# Shaping a minibinder against pyridoxamine 5'-phosphate oxidase

The site on pyridoxamine 5'-phosphate oxidase posed a problem of mixed chemistry. Its helices and loops placed hydrophobic side chains among hydroxyl groups, backbone amides and charges of both signs. A binder covering such a surface must shield the greasy parts from water while compensating any polar groups that it buries along with them.

The target sequence was: MANSTIRQADILLRECTVMQVATLDIDTGFPNIVSLTPLKSHRSLKEILFYTDRDTTTIHNVLEKPVVAVYCFNELHHSSLLLRAKAVVLTAEEALPSFTENLNSFQKSLQYDRPVIIRCNPLTVKIRYNNDIEFSKLNEI

The starting design, a minibinder of 66 residues, was: SLDGLTPVQKFGFAMFLAEELMEATGGKESPDEFVKLLKKKFSWFEFKPENEDAVRAWVRQQQAQQ

Predicted starting complex, target first:
Amino acid sequence: MANSTIRQADILLRECTVMQVATLDIDTGFPNIVSLTPLKSHRSLKEILFYTDRDTTTIHNVLEKPVVAVYCFNELHHSSLLLRAKAVVLTAEEALPSFTENLNSFQKSLQYDRPVIIRCNPLTVKIRYNNDIEFSKLNEI
Amino acid sequence: SLDGLTPVQKFGFAMFLAEELMEATGGKESPDEFVKLLKKKFSWFEFKPENEDAVRAWVRQQQAQQ
């Protein structure tokens, strides 16, 4: 049962081009949500790398509380995926030896002043497809 | 963040979305049908006519190379 949910979640994740990333603002008690694009080479249920700028609320929140939720909705299939993950902020050097080679042309065009990577390691997944809702822990895969 | 993109960055983003959709679908749709799917999947993004034209041309090129 759980591995069929994981297989379906992997299929859905492959179609998640832009993801909504939620963080916790400890100072205000409100959640923060932004749209981020993952590195294509690191978009899996074991690890997702997001490219962004160091000087953002998202990064501040992760540094204070290293957990995120990652959400993706597919309008073509009316399906969704929700991940709960541990997160860590890495410099480009810490994340990958040649991380700029892993950026697509759009990501390179963003020209962030202080580029960083959020490395997310999902712990749980919840999916909705065909009017079904399925849940799995990921720490045993 | 995706807020505040320049026209050049919006063009690049449109092509990024198209590349991702091409990989997901296998590129079997006509150029016009592909653009319709693209706009449906990413309905929150405004595809300008020049973006749509570029995507159609790119789809034709990809299909001719198969």
């Amino acid at each position: 049962m759980a591995n069929s949910t994981i297989r379906q979640a992997d299929i859905l994740l492959r179609e998640c081009t832009v993801m909504q990333v939620a963080t916790l603002d400890i100072d205000t008690g409100f959640p923060n949500i932004v749209s981020l694009t993952p590195l294509k080479s690191h978009r899996s249920l074991k690890e997702i790398l997001f490219y962004t700028d160091r000087d953002t609320t998202t990064i501040h929140n992760v540094l204070e509380k290293p957990v995120v939720a990652v959400y993706c909705f597919n309008e073509l299939h009316h399906s969704s995926l929700l991940l709960r993950a541990k997160a860590v902020v890495l410099t480009a050097e810490e994340a990958l030896p040649s991380f700029t080679e892993n950026l697509n042309s759009f990501q390179k065009s963003l020209q962030y002043d202080r580029p960083v990577i959020i490395r997310c390691n999902p712990l749980t997944v919840k999916i909705r497809y065909n009017n079904d809702i399925e849940f799995s822990k990921l720490n045993e895969i | 963040s995706l807020d505040g993109l320049t026209p050049v960055q919006k063009f690049g983003f449109a092509m990024f979305l198209a590349e991702e959709l091409m990989e997901a679908t296998g590129g079997k749709e006509s150029p016009d049908e592909f653009v319709k799917l693209l706009k449906k999947k990413f309905s929150w993004f405004e595809f300008k006519p020049e973006n749509e034209d570029a995507v159609r041309a790119w789809v034709r090129q990809q299909q001719a190379q198969q």

In the starting model, the binder's first helix laid F13 and F16 against target F106, while E20 and E23 on that helix formed salt bridges with target R43 and K40. The second helix and the following loop reached target E15, T17, V18, E75 and L76.

Every structure here was predicted, and every outcome was computed from the modelled interface rather than measured. Each variant was compared with the template, meaning the best design up to that point.

## Variant 1: E23D

Predicted affinity rose with the swap E23D in the binder's first helix. The glutamate had formed a salt bridge with target K40, whereas aspartate, shorter by one methylene group, only grazed that lysine.

The binder also shifted on the target. The backbone of binder G12 gained a hydrogen bond to the backbone of target F106, and binder E19 bonded to the side chain and backbone of target S105. In exchange, binder L2 left target S35 and F106, and binder Q9 lost its bond to the backbone of target S109. The benefit probably came from this new seating, since the local contact had diminished. D23 was carried forward.

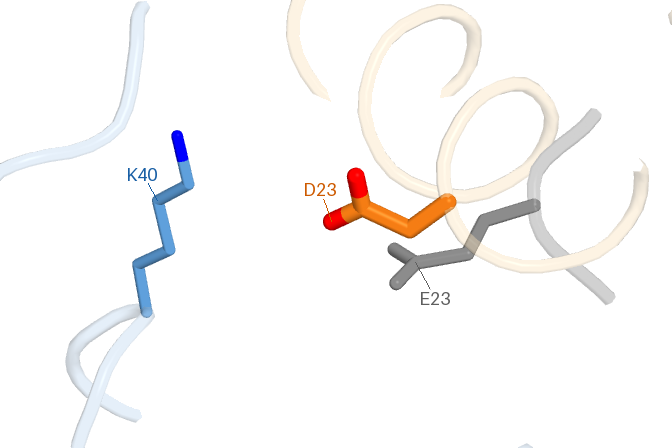
The E23D swap is shown with the old side chain in gray, the new one in orange and target K40 in blue. These views use one predicted model apiece and draw its polar contacts as dashes; the discussion ignores those that don't recur across predictions.

## Variant 2: F16Y

The swap F16Y, also in the first helix, was expected to help. The phenylalanine ring had rested against target T17, T37, N104 and F106. Tyrosine preserved that packing and added a hydrogen bond to the backbone of target T17. Its hydroxyl thus appeared to satisfy a polar group in a target loop without sacrificing the fit of the ring. The design with D23 and Y16 became the template.

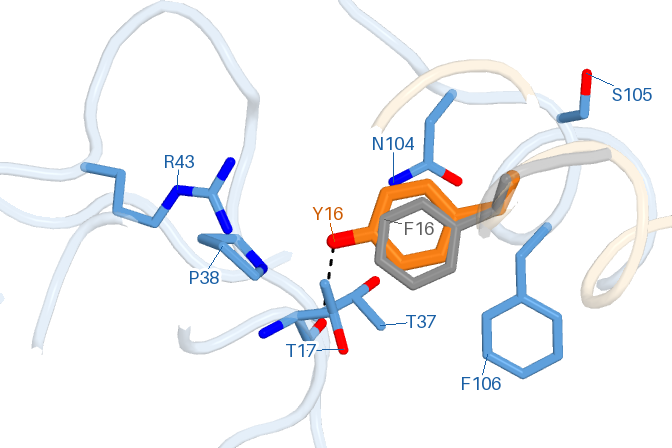
F16Y is shown among target residues including T17, T37, N104 and F106.

## Variant 3: Y16H and W44N

Predicted affinity fell sharply when Y16H was combined with W44N. In the template, binder Y16 had spanned target T17 and F106, and W44 in a binder loop had leaned on target E75. Both replacements were smaller and more polar, and the variant could not be placed reliably on the target. Lost packing was a plausible cause, but the blame could not be divided between the swaps.

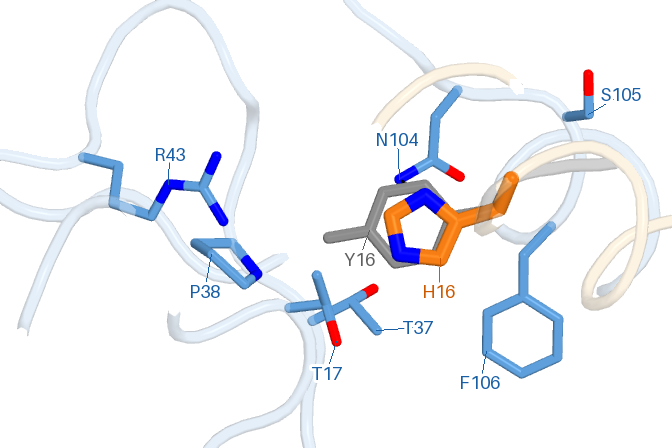
Y16H is shown near target T17, T37, N104 and F106.

## Variant 4: Q9F and Y16K

Together, Q9F and Y16K were expected to hurt greatly. Q9, in the binder's first helix, had lain against target S109 and L110. The pair made that position hydrophobic and put a flexible, charged chain in place of the tyrosine ring. No trustworthy arrangement of the complex emerged, so the new contacts and the share owed to each swap remained unknown.

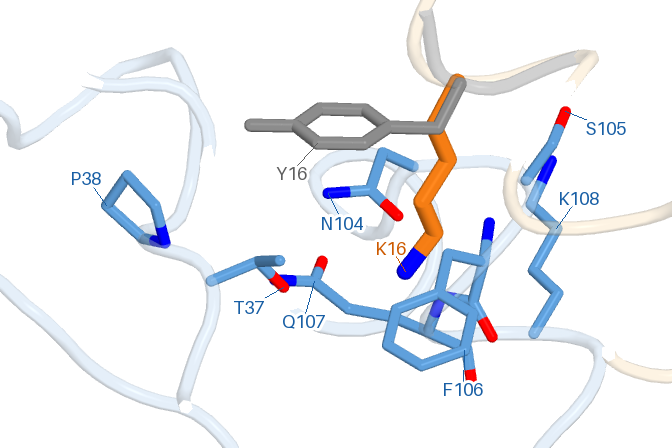
Y16K is shown with the variant laid onto the template's pose, near target T37, P38, N104 and F106.

## Variant 5: Y16R

On its own, Y16R caused a large decrease in predicted affinity. Arginine can donate hydrogen bonds, but it lacks the aromatic ring that had fitted against target T37 and F106. It would also bring positive charge into the neighborhood of target R43. Either feature might have mattered, although the binder's placement was too uncertain to tell.

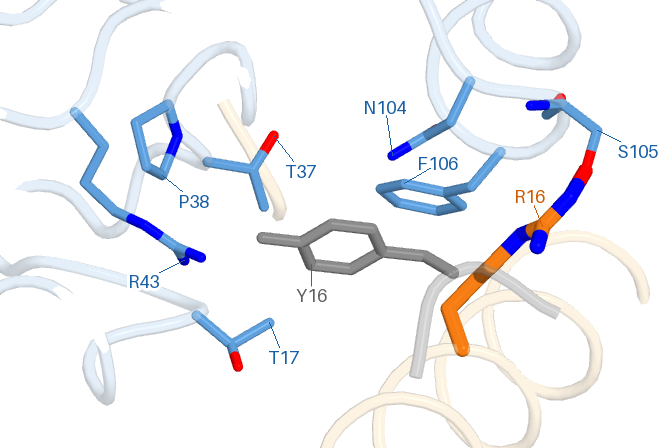
Y16R is shown with nearby target residues including T17, T37, R43 and F106.

## Variant 6: G12A and Y16W

Predicted affinity decreased with G12A and Y16W, both in the first helix. Tryptophan kept the tyrosine's packing partners and also reached target V18, but it made no bond to the backbone of target T17. Alanine touched target F106, yet the backbone hydrogen bond that glycine had made there disappeared.

Binder E19 also lost its bonds to target S105, and binder K41 traded its salt bridge with target E15 for a bond to that residue's backbone. New contacts from binder Q9 to target S109 and from binder K40 to target L76 did not make up the difference. Added bulk may have disturbed the close approach of the helix, though neither swap was isolated.

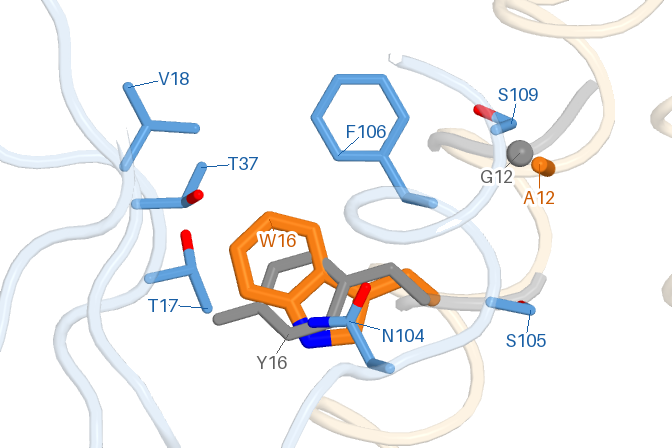
Y16W and G12A are shown with target residues including T17, V18, S105 and F106.

## Variant 7: Y16V

With Y16V, predicted affinity fell steeply. Valine is hydrophobic but short, and its branching near the backbone is unfavorable in a helix. It probably could not cover the stretch from target T17 to F106 as tyrosine had, though the prediction offered no dependable pose in which to check this.

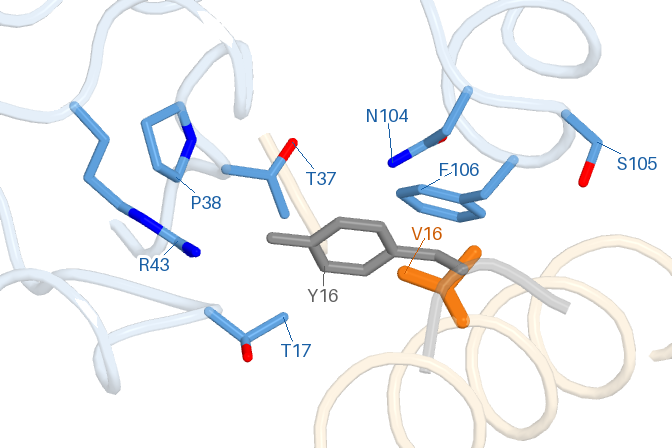
Y16V is shown beside target T17, T37, N104 and F106.

## Variant 8: Y16G and D23T

The pair Y16G and D23T was expected to hurt severely. Glycine removed the tyrosine side chain and would tend to loosen the helix. Threonine removed the charge of binder D23, which by this template had formed a salt bridge with target K40. The binder's position became uncertain, and either loss could have contributed.

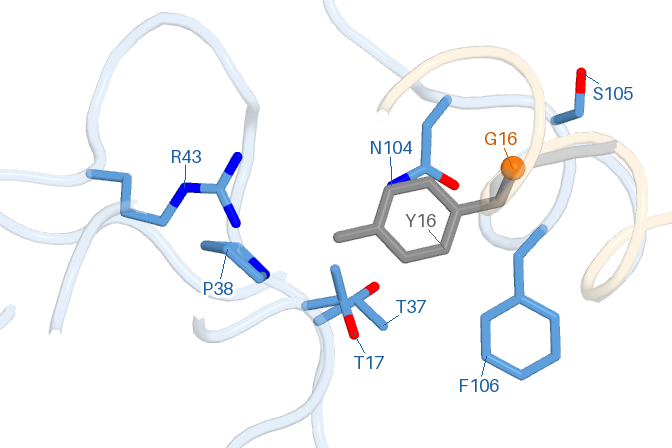
Y16G is shown with the variant superimposed on the template's pose, near target T17, T37, N104 and F106.

## Variant 9: Q9Y

The single swap Q9Y lowered predicted affinity. Tyrosine lay against target S109 and L110 just as glutamine had, so the larger ring found no new partner. Farther along the helix, binder D23 lost its salt bridge with target K40, suggesting that a change near one end could unsettle the other. The template kept Q9.

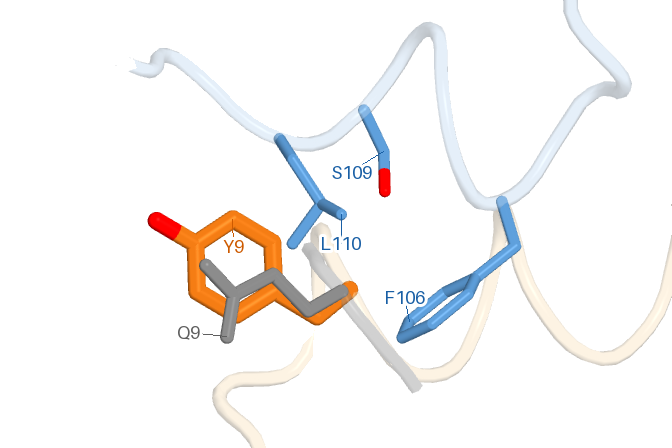
Q9Y is shown next to target F106, S109 and L110.

## Variant 10: V8L

Predicted affinity was essentially unchanged by V8L. This valine in the first helix had only brushed target S109, and leucine made similarly glancing contact with target S109 and Q111. The position seemed too peripheral for an extra carbon to bury much surface, and the swap was not adopted.

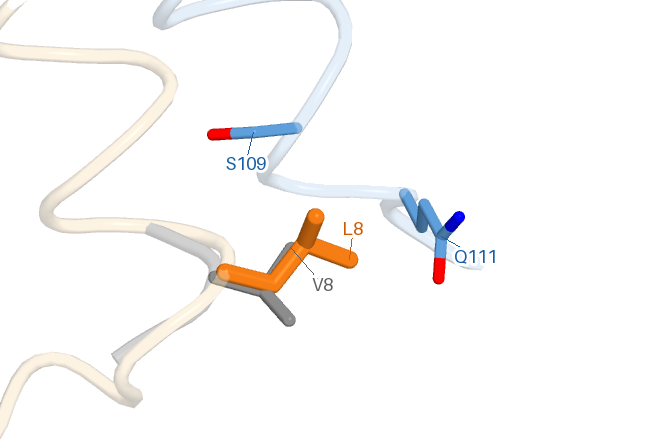
V8L is shown alongside target S109 and Q111.

## Variant 11: Y16A

A large fall in predicted affinity followed Y16A. Alanine still touched target N104, but it gave up the packing against target T17, T37 and F106 and the hydrogen bond to the T17 backbone. Binder E19 also lost its bond to the backbone of target S105. Because alanine suits helices well, the result pointed to missing interface contacts more than to a damaged helix.

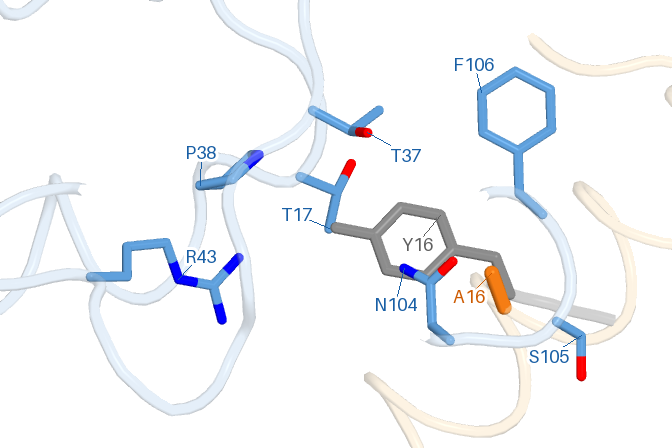
Y16A is shown amid target T17, T37, N104, S105 and F106.

## Variant 12: F13V

F13V, in the first helix, was expected to hurt considerably. Phenylalanine had bridged target V18 and F106, whereas valine reached only F106. Binder L2 settled against both of those target residues, and binder S43 gained a hydrogen bond to target E75, but these additions did not compensate. The hydrophobic patch appeared to be better served by a large ring projecting from the helix.

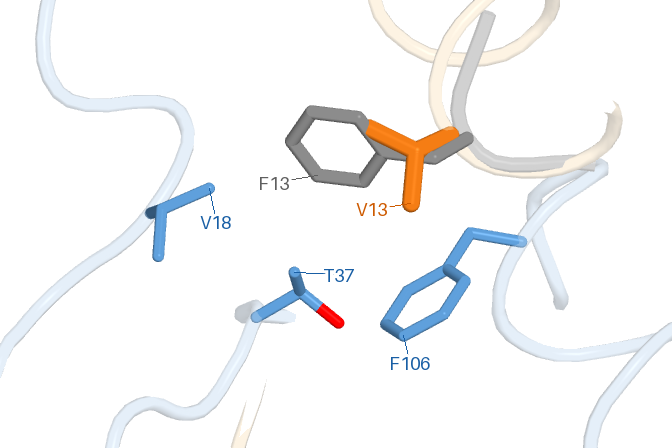
F13V is shown with target V18, T37 and F106.

## Variant 13: Y16L

Predicted affinity decreased markedly with Y16L. Leucine is fairly large, hydrophobic and comfortable in a helix, yet the modelled binder found no well-defined seat. With no new contacts to inspect, the explanation remained an inference: the surface between target T17 and F106 seemed to require a flat ring, with hydrophobicity alone being insufficient.

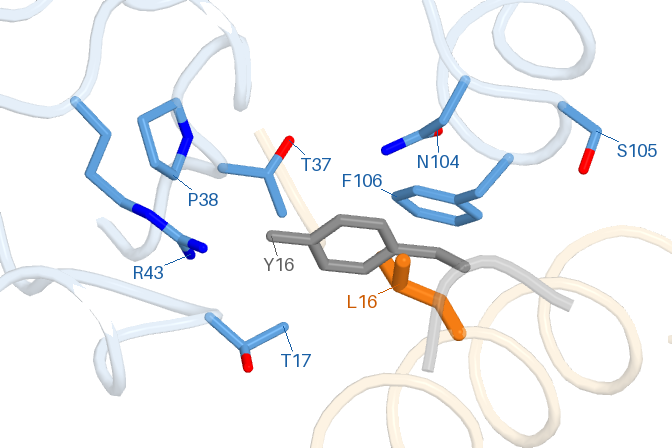
Y16L is shown in the vicinity of target T17, T37, N104 and F106.

## Variant 14: F42Y and W44K

Predicted affinity increased when F42Y and W44K were made in the loop after the binder's second helix. Y42 rested on target T17 as the phenylalanine had. K44 preserved the tryptophan's contact with target E75 and added a salt bridge to it.

Lysine suits an acidic neighbor because its hydrocarbon stem can pack while its charged tip pairs with the carboxylate. That pairing was the visible gain, but neither swap was tested alone, so the credit belonged to the pair. Both joined Y16 and D23 in the template.

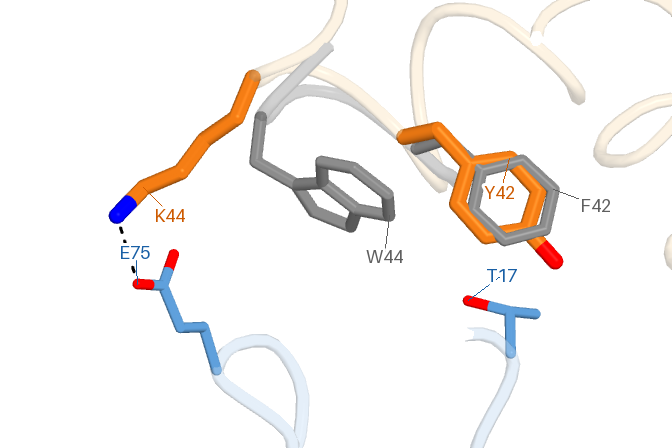
W44K and F42Y are shown with target T17 and E75.

## Variant 15: Q9L

Q9L was expected to hurt. Leucine kept the glutamine's contacts with target S109 and L110 and added one with F106, but the salt bridge between binder D23 and target K40 was lost. The same loss had accompanied Q9Y, which suggested that more hydrophobic side chains here subtly changed how the helix lay.

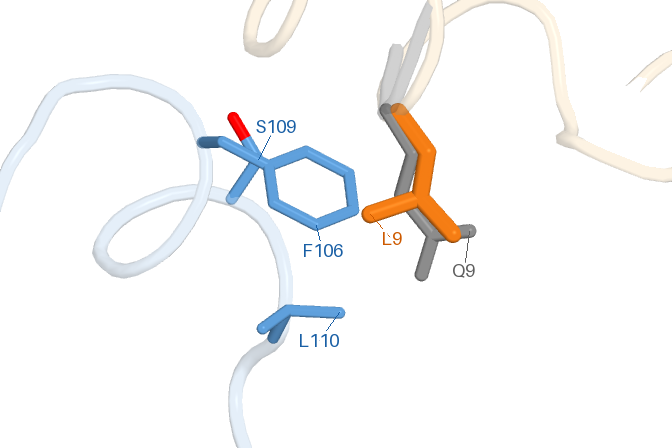
Q9L is shown near target F106, S109 and L110.

## Variant 16: M15T

After M15T, predicted affinity fell a long way. This methionine in the first helix had only skimmed target S105, and threonine made no consistent contact, so the local change explained little.

Elsewhere, binder G12 lost its backbone bond to target F106, and binder Q9 exchanged its packing against target S109 and L110 for a bond to the S109 backbone. Binder L2 picked up contacts with target S35 and T37. Threonine favors helices less than methionine does and may have altered the shape or seating of this one.

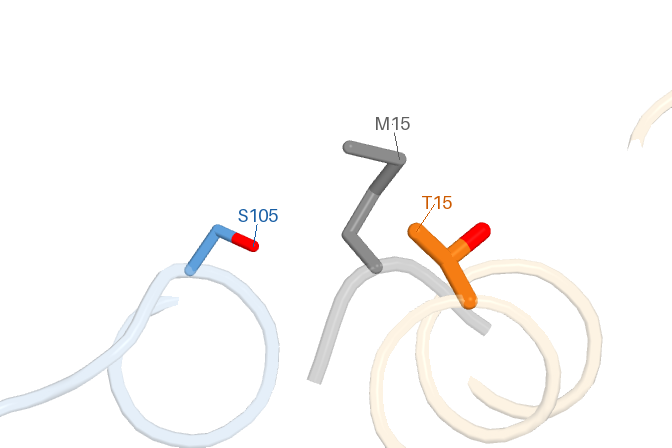
M15T is shown beside target S105.

## Variant 17: Y16F and E46P

Combining Y16F with E46P decreased predicted affinity. Phenylalanine retained the packing against target T17, T37, N104 and F106 but could not bond to the T17 backbone. Binder position 46, in a loop, made no lasting target contact as either glutamate or proline. An effect of proline on the loop could not be excluded, but the result agreed with the benefit of the hydroxyl in variant 2. Neither swap was kept.

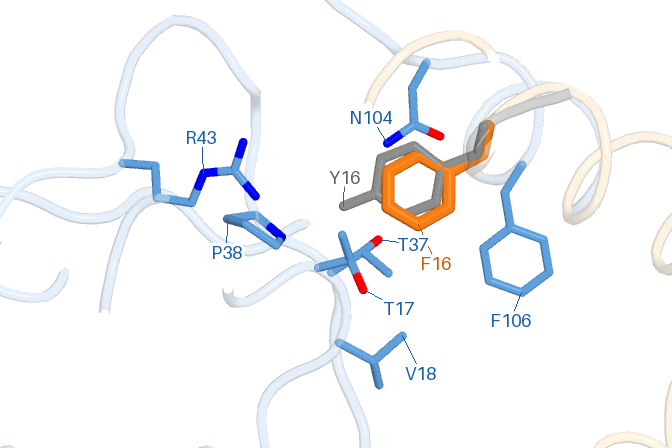
Y16F is shown with target residues including T17, T37, N104 and F106.

## The final design

The best design was variant 14, which carried F16Y, E23D, F42Y and W44K. Its predicted affinity was far above that of the starting design, and its interface was modelled with confidence.

Its sequence was: SLDGLTPVQKFGFAMYLAEELMDATGGKESPDEFVKLLKKKYSKFEFKPENEDAVRAWVRQQQAQQ

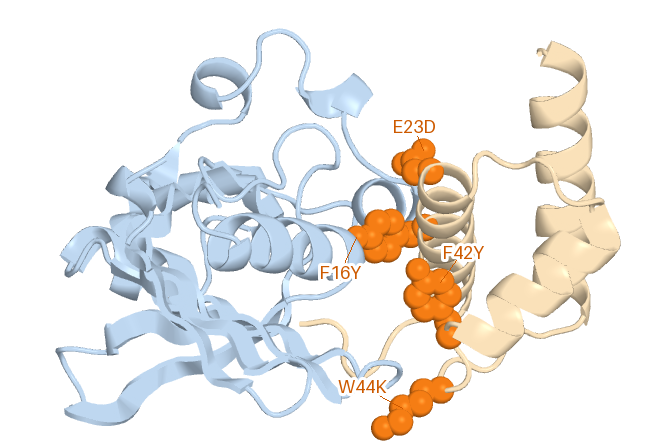
The whole final complex is shown with the target in pale blue, the binder in pale orange and the side chains that differ from the start as orange spheres.

## What the predictions favored

The predictions favored a helix that presented aromatic rings to the surface around target T17, V18 and F106. Tyrosine was preferred at binder position 16, where it combined broad packing with a hydrogen bond to the target backbone. Phenylalanine suited position 13, and glycine at position 12 appeared to let the two backbones meet. Glutamine at 9 and methionine at 15 outperformed their tested replacements, while position 8 tolerated either valine or leucine.

Around this center, the favored design matched the target's polar groups. Binder E19 bonded to target S105, binder E20 and D23 paired with target R43 and K40, and binder K41 and K44 paired with target E15 and E75. K44 was favored in company with binder Y42, which lay against target T17.

The changes to avoid, by these predictions, were small, aliphatic or positively charged side chains at binder position 16, valine at 13, threonine at 15, and tyrosine or leucine at 9. Extra hydrophobic contact did not pay when it came at the cost of hydrogen bonds or salt bridges elsewhere along the helix.